# A nanobody on the 11–19 segment of a HIT domain protein

The target is a HIT domain-containing protein from Methanomicrobiales; the sequence may be one domain of it.

Target sequence: MLLANDLAYARFDLYPVSPGHLLLIPFRHVASFFEATEAEQAALLSLVHDARRLLDERYAPDGYNIGVNIGAAAGQSVMHLHVHVIPRYVGDMEDPKGGVRGVIPGRRGY

Starting nanobody (VHH): QVQLQESGGGLVQAGGSLRLSCAASGSTSSIFAMGWYRQAPGKQREFVAISWDGGTNYAGSVKGRFTISRDNAKNTVYLQMNSLEPEDTAVYYCNVGVEFNEYWGQGTQVTVSA

This is the structural model for those sequences.
Amino acid sequence: MLLANDLAYARFDLYPVSPGHLLLIPFRHVASFFEATEAEQAALLSLVHDARRLLDERYAPDGYNIGVNIGAAAGQSVMHLHVHVIPRYVGDMEDPKGGVRGVIPGRRGY
Amino acid sequence: QVQLQESGGGLVQAGGSLRLSCAASGSTSSIFAMGWYRQAPGKQREFVAISWDGGTNYAGSVKGRFTISRDNAKNTVYLQMNSLEPEDTAVYYCNVGVEFNEYWGQGTQVTVSA
């Protein structure tokens, strides 16, 4: 187990989009961030900070995207809540402006 | 299971160059990225460089002097080290991650004399 606290743990994504792509997951089986308790949400946010420290040391990324897919319309395919922490590296795509706006690819730029 | 074989270390004068190689064998089809780390005596192991299909990344201390490259057909990663400095002296380790496991080579010594 890569990182953990009382209510959540981290593991590498099996299908990473970049080196160090992590998933942060509550121990309790819950599908949605909005169904997680306040304590679980706080534990996930605390784990985001731990993940950043680990990933900074391990991969020296230039930035991060952090996000959650909630519901099939947003692309959730596994009904167990996981927070994505995706390290980003200068040059990893041609024009990264927009960031998470790219969930709808044609609406990323502005 | 993945086995890693490093080579190319040695003794070189400051300002010189070395090229490290690391060949991966075994269950290599799920390797996403291959990287290099180093450990100087009395220090923690530190990141040097990593290569994946989407690009490369380098530690700030080696950027511009070191170049990582891969030969995917041979499952081999290379580290070209130019303008070497005594501070680059360390054991260099190859690393790959496969699913939930990671694999390390045995290391190759690089020594840079003043």

Both chains are numbered sequentially from their first residue, so the nanobody numbers do not follow an antibody scheme.

## The site and the starting contacts

The site combines a strand and loop running from R11 to P19, the end of a helix at E57–Y59 with the adjoining A60 and P61, D62 on a strand, and a loop containing Y89, G91 and D92. It is rich in proline and aromatic surface, with charges at R11, R58, D62 and D92.

In the starting nanobody, F32 in CDR1 lies against target P16, S18 and P19. In CDR2, I50 touches P19 and Y59, W52 covers P19 and Y89, and N57 hydrogen-bonds to the backbone of Y59 and A60 while resting on Y89. In CDR3, E99 meets L14, F100 meets R11, and E102 forms a salt bridge with R58. Framework residues Y37 and F47 also lean on the R58 region.

Structures and binding effects here are all computed, not measured, so each effect is a prediction and real binding remains unknown. Each candidate is compared with the parent, the best design so far.

## CDR1 beside CDR3 and CDR2

The first candidate carries F32N and E99Y. In the parent, F32 covers target P16, S18 and P19, while E99 sits against L14. The pair is predicted to be strongly damaging, and the parent stays. The model gives no dependable placement, so new contacts cannot be read. Perhaps small, polar N32 is a poor replacement for an aromatic ring over prolines, but E99Y may share the blame.

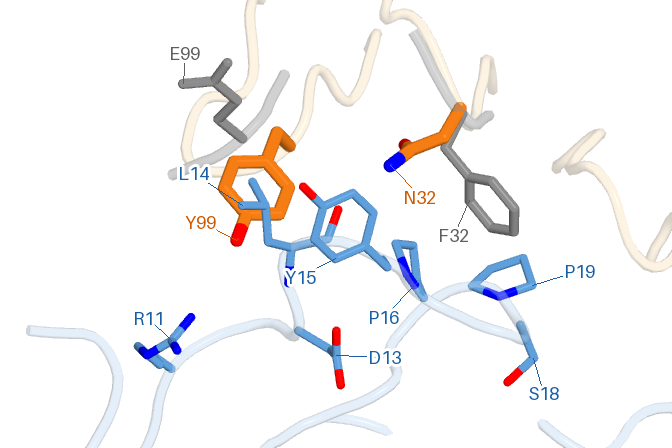
F32N and E99Y laid onto the parent's pose near target P16, S18, P19 and L14, with old side chains gray, new ones orange and target residues blue. Throughout, dashed lines are the polar contacts of just the one model drawn; only those that persist from model to model count as bonds in the text.

The next candidate combines F32N with I50L. I50 is the CDR2 residue that touches target P19 and Y59. Computed binding goes down sharply, and the parent is kept. Again the interface is not placed reliably. I50L changes shape more than character, so the loss of the ring at 32 is the likelier cause, though the pair does not prove it.

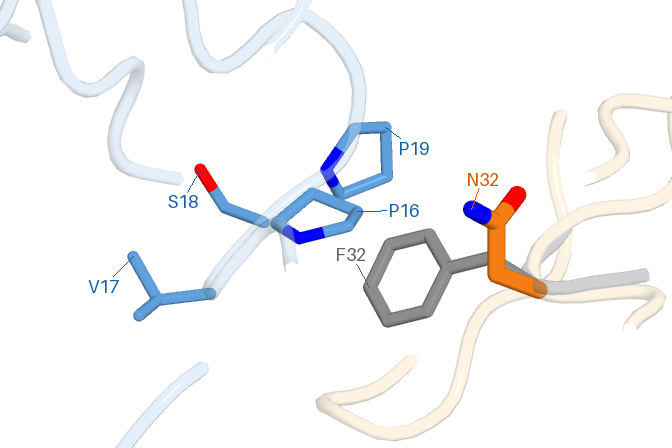
F32N laid onto the parent's pose beside target P16, V17, S18 and P19.

## CDR2 and the tip of CDR3

Here N57H, E99Q and F100Q arrive together. N57 hydrogen-bonds to the backbone of target Y59 and A60 and rests on Y89; E99 touches L14 and F100 touches R11. The trio is predicted to boost binding, and this candidate becomes the parent. H57 keeps all of N57's contacts and Q99 stays on L14, while Q100 only grazes R11 and F12. F47 also loses R58 and A60. The contacts do not show where the gain comes from, and no single substitution can claim it.

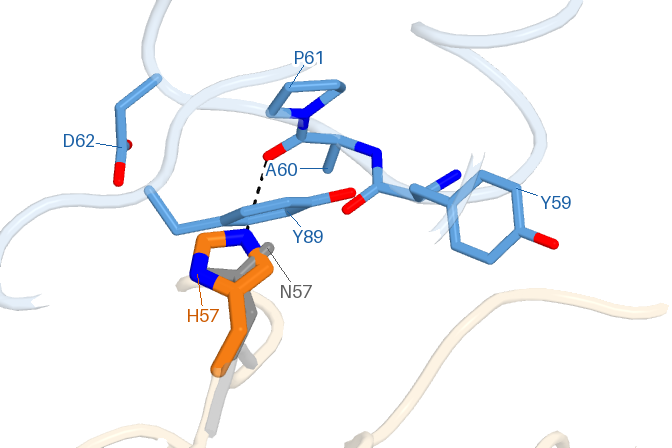
N57H beside target Y59, A60, D62 and Y89.

## The CDR1 and CDR2 surface over P16–P19

This candidate pairs F32Y with I50P. F32 still covers target P16, S18 and P19, and I50 still touches P19 and Y59. The substitutions are predicted to be severely damaging, and the parent stands. No trustworthy pose emerges. Tyrosine keeps the ring and adds a hydroxyl, whereas proline restricts the backbone of CDR2, so I50P may be the greater disturbance.

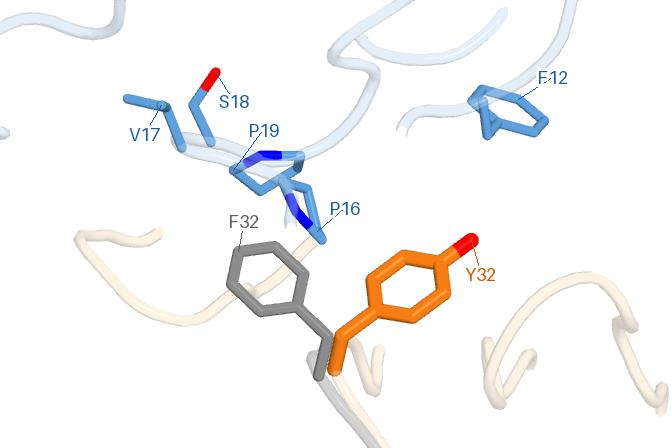
F32Y laid onto the parent's pose near target P16, S18 and P19.

Next come F32W, W52N and G54V. W52 lies on target P19 and Y89, and G54 just brushes G91 and D92. Predicted binding falls a long way, and the parent is unchanged. The new arrangement is unresolved. W52N removes a large aromatic surface, a plausible contributor, but the three effects cannot be separated.

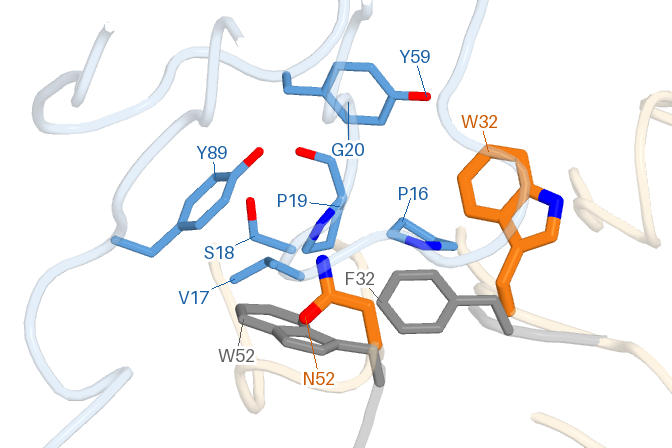
F32W and W52N laid onto the parent's pose near target P16, S18, P19 and Y89.

## The CDR2 edge and the CDR3 loop

The next candidate has G54K, G97N, Q100A and N101D. G54 and Q100 make only slight contact, with G91/D92 and R11/F12 respectively; G97 and N101 have no steady target contact. Together they are predicted to be advantageous, and the candidate becomes the new parent. K54 now reaches D92, A100 settles on F12 and L14, and N97 brushes Y59, while D101 remains without contact. W52 gains S18 and D92 but gives up Y89. A positive lysine near a negative aspartate is a reasonable part of the explanation, as is a small nonpolar residue beside F12 and L14.

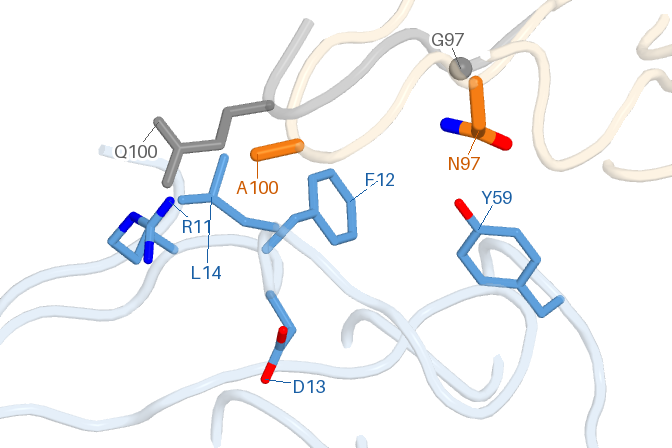
G97N and Q100A near target F12, L14 and Y59.

Now W52R, H57L and E102T are tried. W52 touches target S18, P19 and D92; H57 holds the backbone of Y59 and A60 and rests on Y89; E102 pairs with R58. The set is predicted to diminish binding greatly, so the parent remains. The model finds no settled interface. Leucine cannot make H57's side-chain hydrogen bonds and threonine cannot carry E102's charge, so lost polar contacts probably matter, alongside the lost tryptophan.

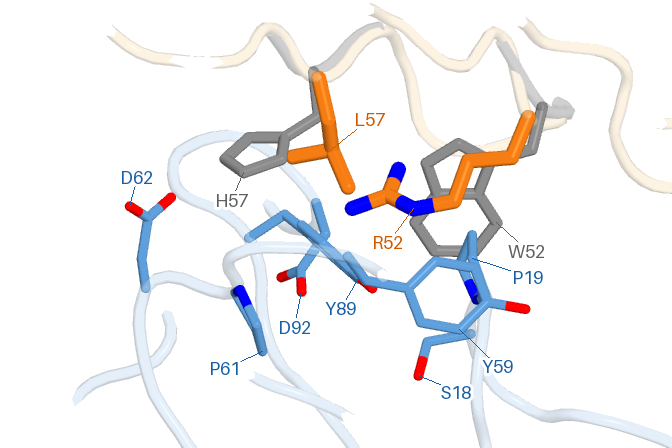
W52R and H57L laid onto the parent's pose near target S18, P19, Y59, Y89 and D92.

The following candidate contains H57Q and N97M. H57 has the contacts just described, and N97 merely brushes target Y59. Computed binding goes up, and this candidate takes over as parent. Q57 keeps its bond to the A60 backbone and its contact with Y89, and exchanges the Y59 backbone bond for one to D62. M97 reaches F12, which E102 now touches too. Greater nonpolar contact around F12 may help, but the two substitutions are not tested apart.

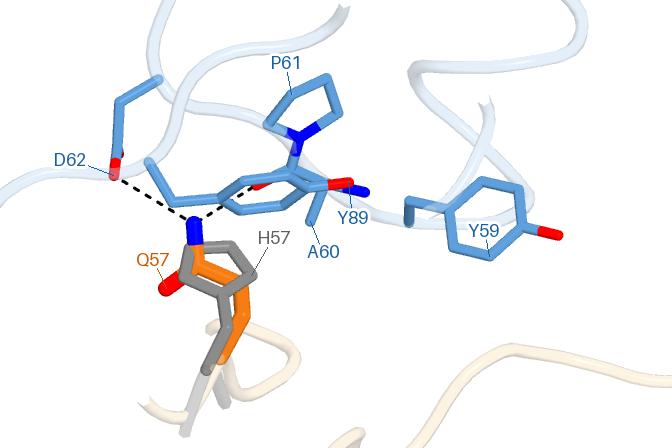
H57Q near target Y59, A60, D62 and Y89.

## Residue 32 with the CDR2 and CDR3 contacts

F32W, I50M and A100L form the next candidate. F32 covers target P16, S18 and P19, I50 touches P19 and Y59, and A100 touches F12 and L14. Binding is predicted to suffer heavily, and the parent holds. This time the pose is readable: W32 keeps all of F32's contacts, M50 trades Y59 for Y89, and L100 stays only on L14. E102 gains a hydrogen bond to Y59, yet both it and M97 leave F12. The weakened grouping around F12 is a likely factor.

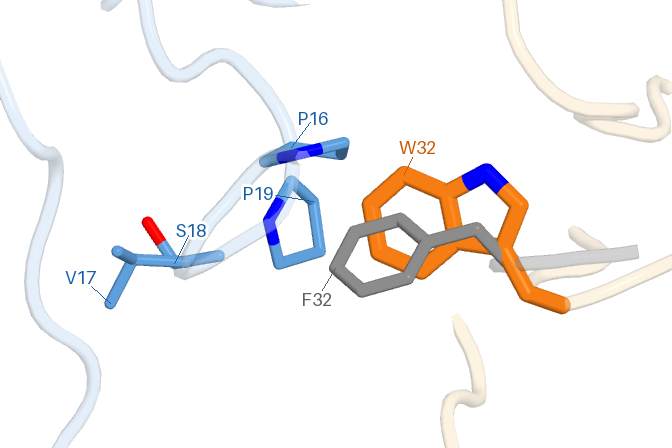
F32W near target P16, S18 and P19.

Another candidate brings F32L, M97A, Q99I and A100I. M97 rests on target F12, Q99 on L14, and A100 on both. The combination is predicted to be highly damaging, leaving the parent in place. Its interface cannot be placed with confidence. F32L removes an aromatic ring and M97A shortens a side chain that meets F12; either could contribute.

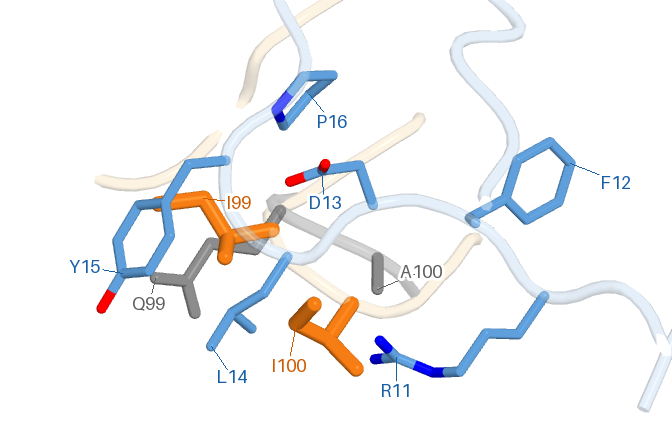
Q99I and A100I laid onto the parent's pose near target F12 and L14.

Then F32Y is combined with E102Y. E102 touches target F12 and forms the salt bridge with R58. Computed binding drops steeply, and the parent carries on. No new contacts can be trusted. Tyrosine at 102 lacks the negative charge that pairs with R58, which is the plainest suspect.

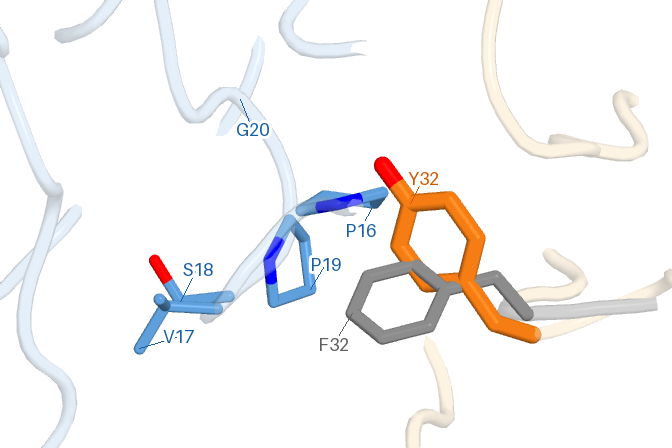
F32Y laid onto the parent's pose near target P16, S18 and P19.

## The CDR2 centre and its neighbours

W52I and Q57W are introduced together. W52 spans target S18, P19, Y89 and D92, while Q57 bonds to D62 and the A60 backbone and rests on Y89. They are predicted to be very damaging, and the parent is retained. The placement is uncertain. The pair removes an aromatic side chain at 52 and an amide at 57, so both positions probably lose suitable chemistry.

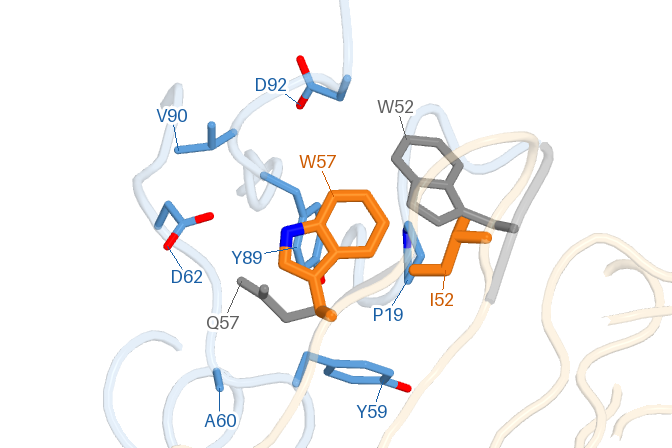
W52I and Q57W laid onto the parent's pose near target P19, A60, D62, Y89 and D92.

The next candidate joins Y58F to A100L. Y58 only skims target A60, and A100 touches F12 and L14. Predicted binding declines markedly, so the parent persists. F58 has no steady contact, L100 keeps both of A100's, and M97 loses F12. The bulkier leucine may crowd M97, but these modest changes do not fully explain so large a loss.

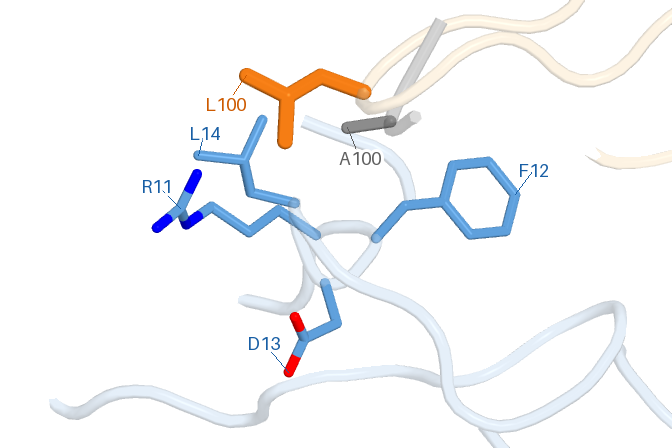
A100L near target F12 and L14.

I50Y, Y58F, A100Y and E102M follow as a group. I50 meets target P19 and Y59, Y58 skims A60, A100 meets F12 and L14, and E102 holds R58 and touches F12. The group is predicted to weaken binding severely, and the parent is not replaced. The pose is not reliable. Methionine cannot keep the charge pairing with R58, though three other substitutions confuse the picture.

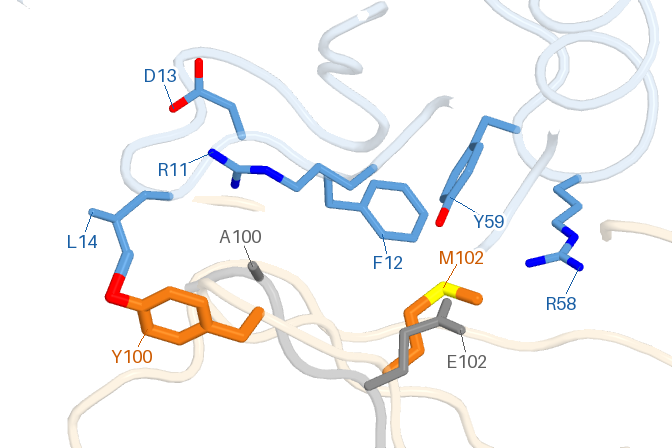
A100Y and E102M near target F12, L14, R58 and Y59.

## CDR1 and CDR3 together

A33L and E102Q make up this candidate. A33 grazes target P19, and E102 has its salt bridge to R58 and contact with F12. The pair is predicted to be profoundly damaging; the parent stays. No firm interface is modelled. Glutamine is close to glutamate in size but uncharged, so the lost charge is a fair inference, with added bulk at 33 another possibility.

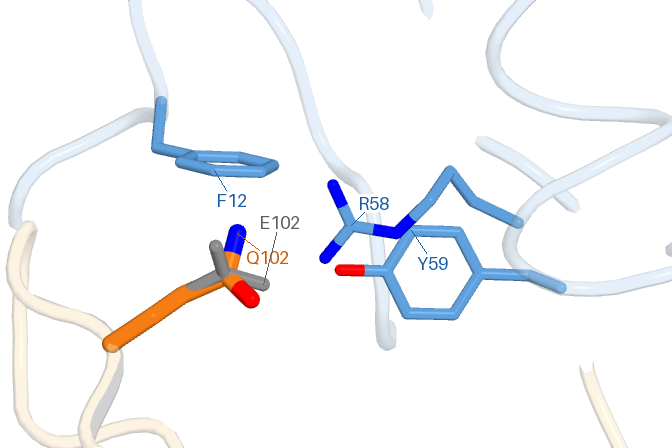
E102Q laid onto the parent's pose near target F12, R58 and Y59.

The last candidate has F32L and A100L. F32 covers target P16, S18 and P19, and A100 sits on F12 and L14. Computed binding falls far below the parent's, which is therefore kept. The new contacts are unresolved. Leucine is nonpolar but not aromatic, so the missing ring at 32 may matter, as may the extra bulk at 100.

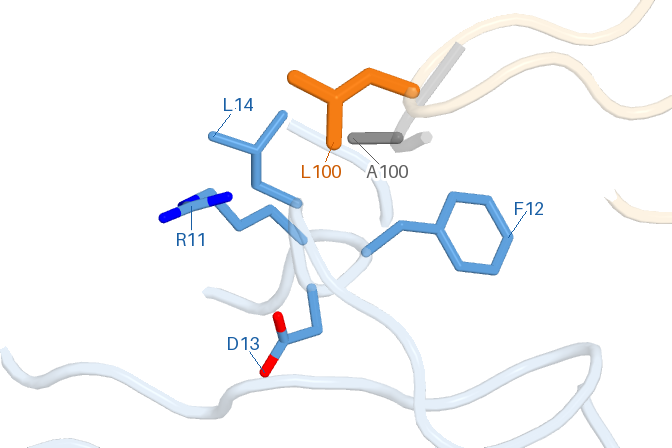
A100L near target F12 and L14.

## The final interface

The overall best is the candidate that introduced H57Q and N97M. Relative to the start it carries G54K, N57Q, G97M, E99Q, F100A and N101D, and its predicted binding is far better.

Final nanobody: QVQLQESGGGLVQAGGSLRLSCAASGSTSSIFAMGWYRQAPGKQREFVAISWDKGTQYAGSVKGRFTISRDNAKNTVYLQMNSLEPEDTAVYYCNVMVQADEYWGQGTQVTVSA

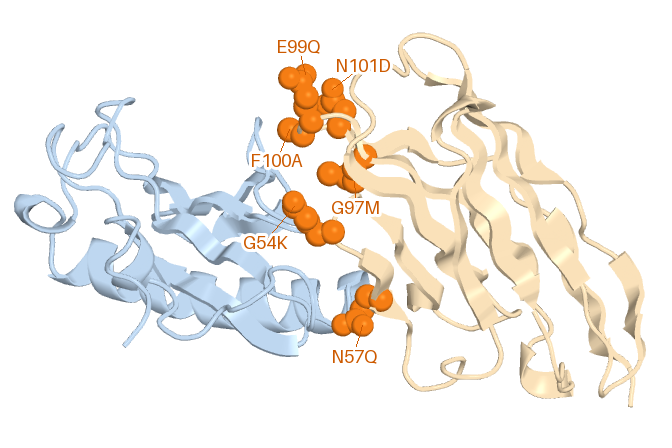
The whole final complex, with the target pale blue, the nanobody pale orange and the side chains that differ from the start shown as orange spheres.

## What this target wants from a binder

The predictions favor an aromatic anchor over target P16, S18 and P19, with phenylalanine at 32. Asparagine, tyrosine, tryptophan and leucine all appear there only in losing candidates, always with other substitutions, so the preference is consistent but not isolated. W32 even keeps the same contacts, so contact alone is not a sufficient guide.

In CDR2, the favored pattern is I50 against P19 and Y59, and W52 across P19 and its neighbours. Every replacement tried at either position belongs to a losing combination. At 57, a polar side chain that can hydrogen-bond near A60 looks best: asparagine, histidine and glutamine all serve, while leucine and tryptophan appear only in losing sets. Lysine at 54 suits the negative D92.

In CDR3, E102 should probably keep its negative charge opposite R58, since threonine, tyrosine, methionine and glutamine all accompany large losses. Around F12 and L14, M97 with a small A100 is the favored arrangement, and Q99 fits beside L14. Leucine, isoleucine and tyrosine at 100 occur only in losing candidates, so extra bulk there is best avoided, though its separate cost is unknown. The sensible course is to preserve these anchors and test single substitutions, because most of the losses described here come from combinations.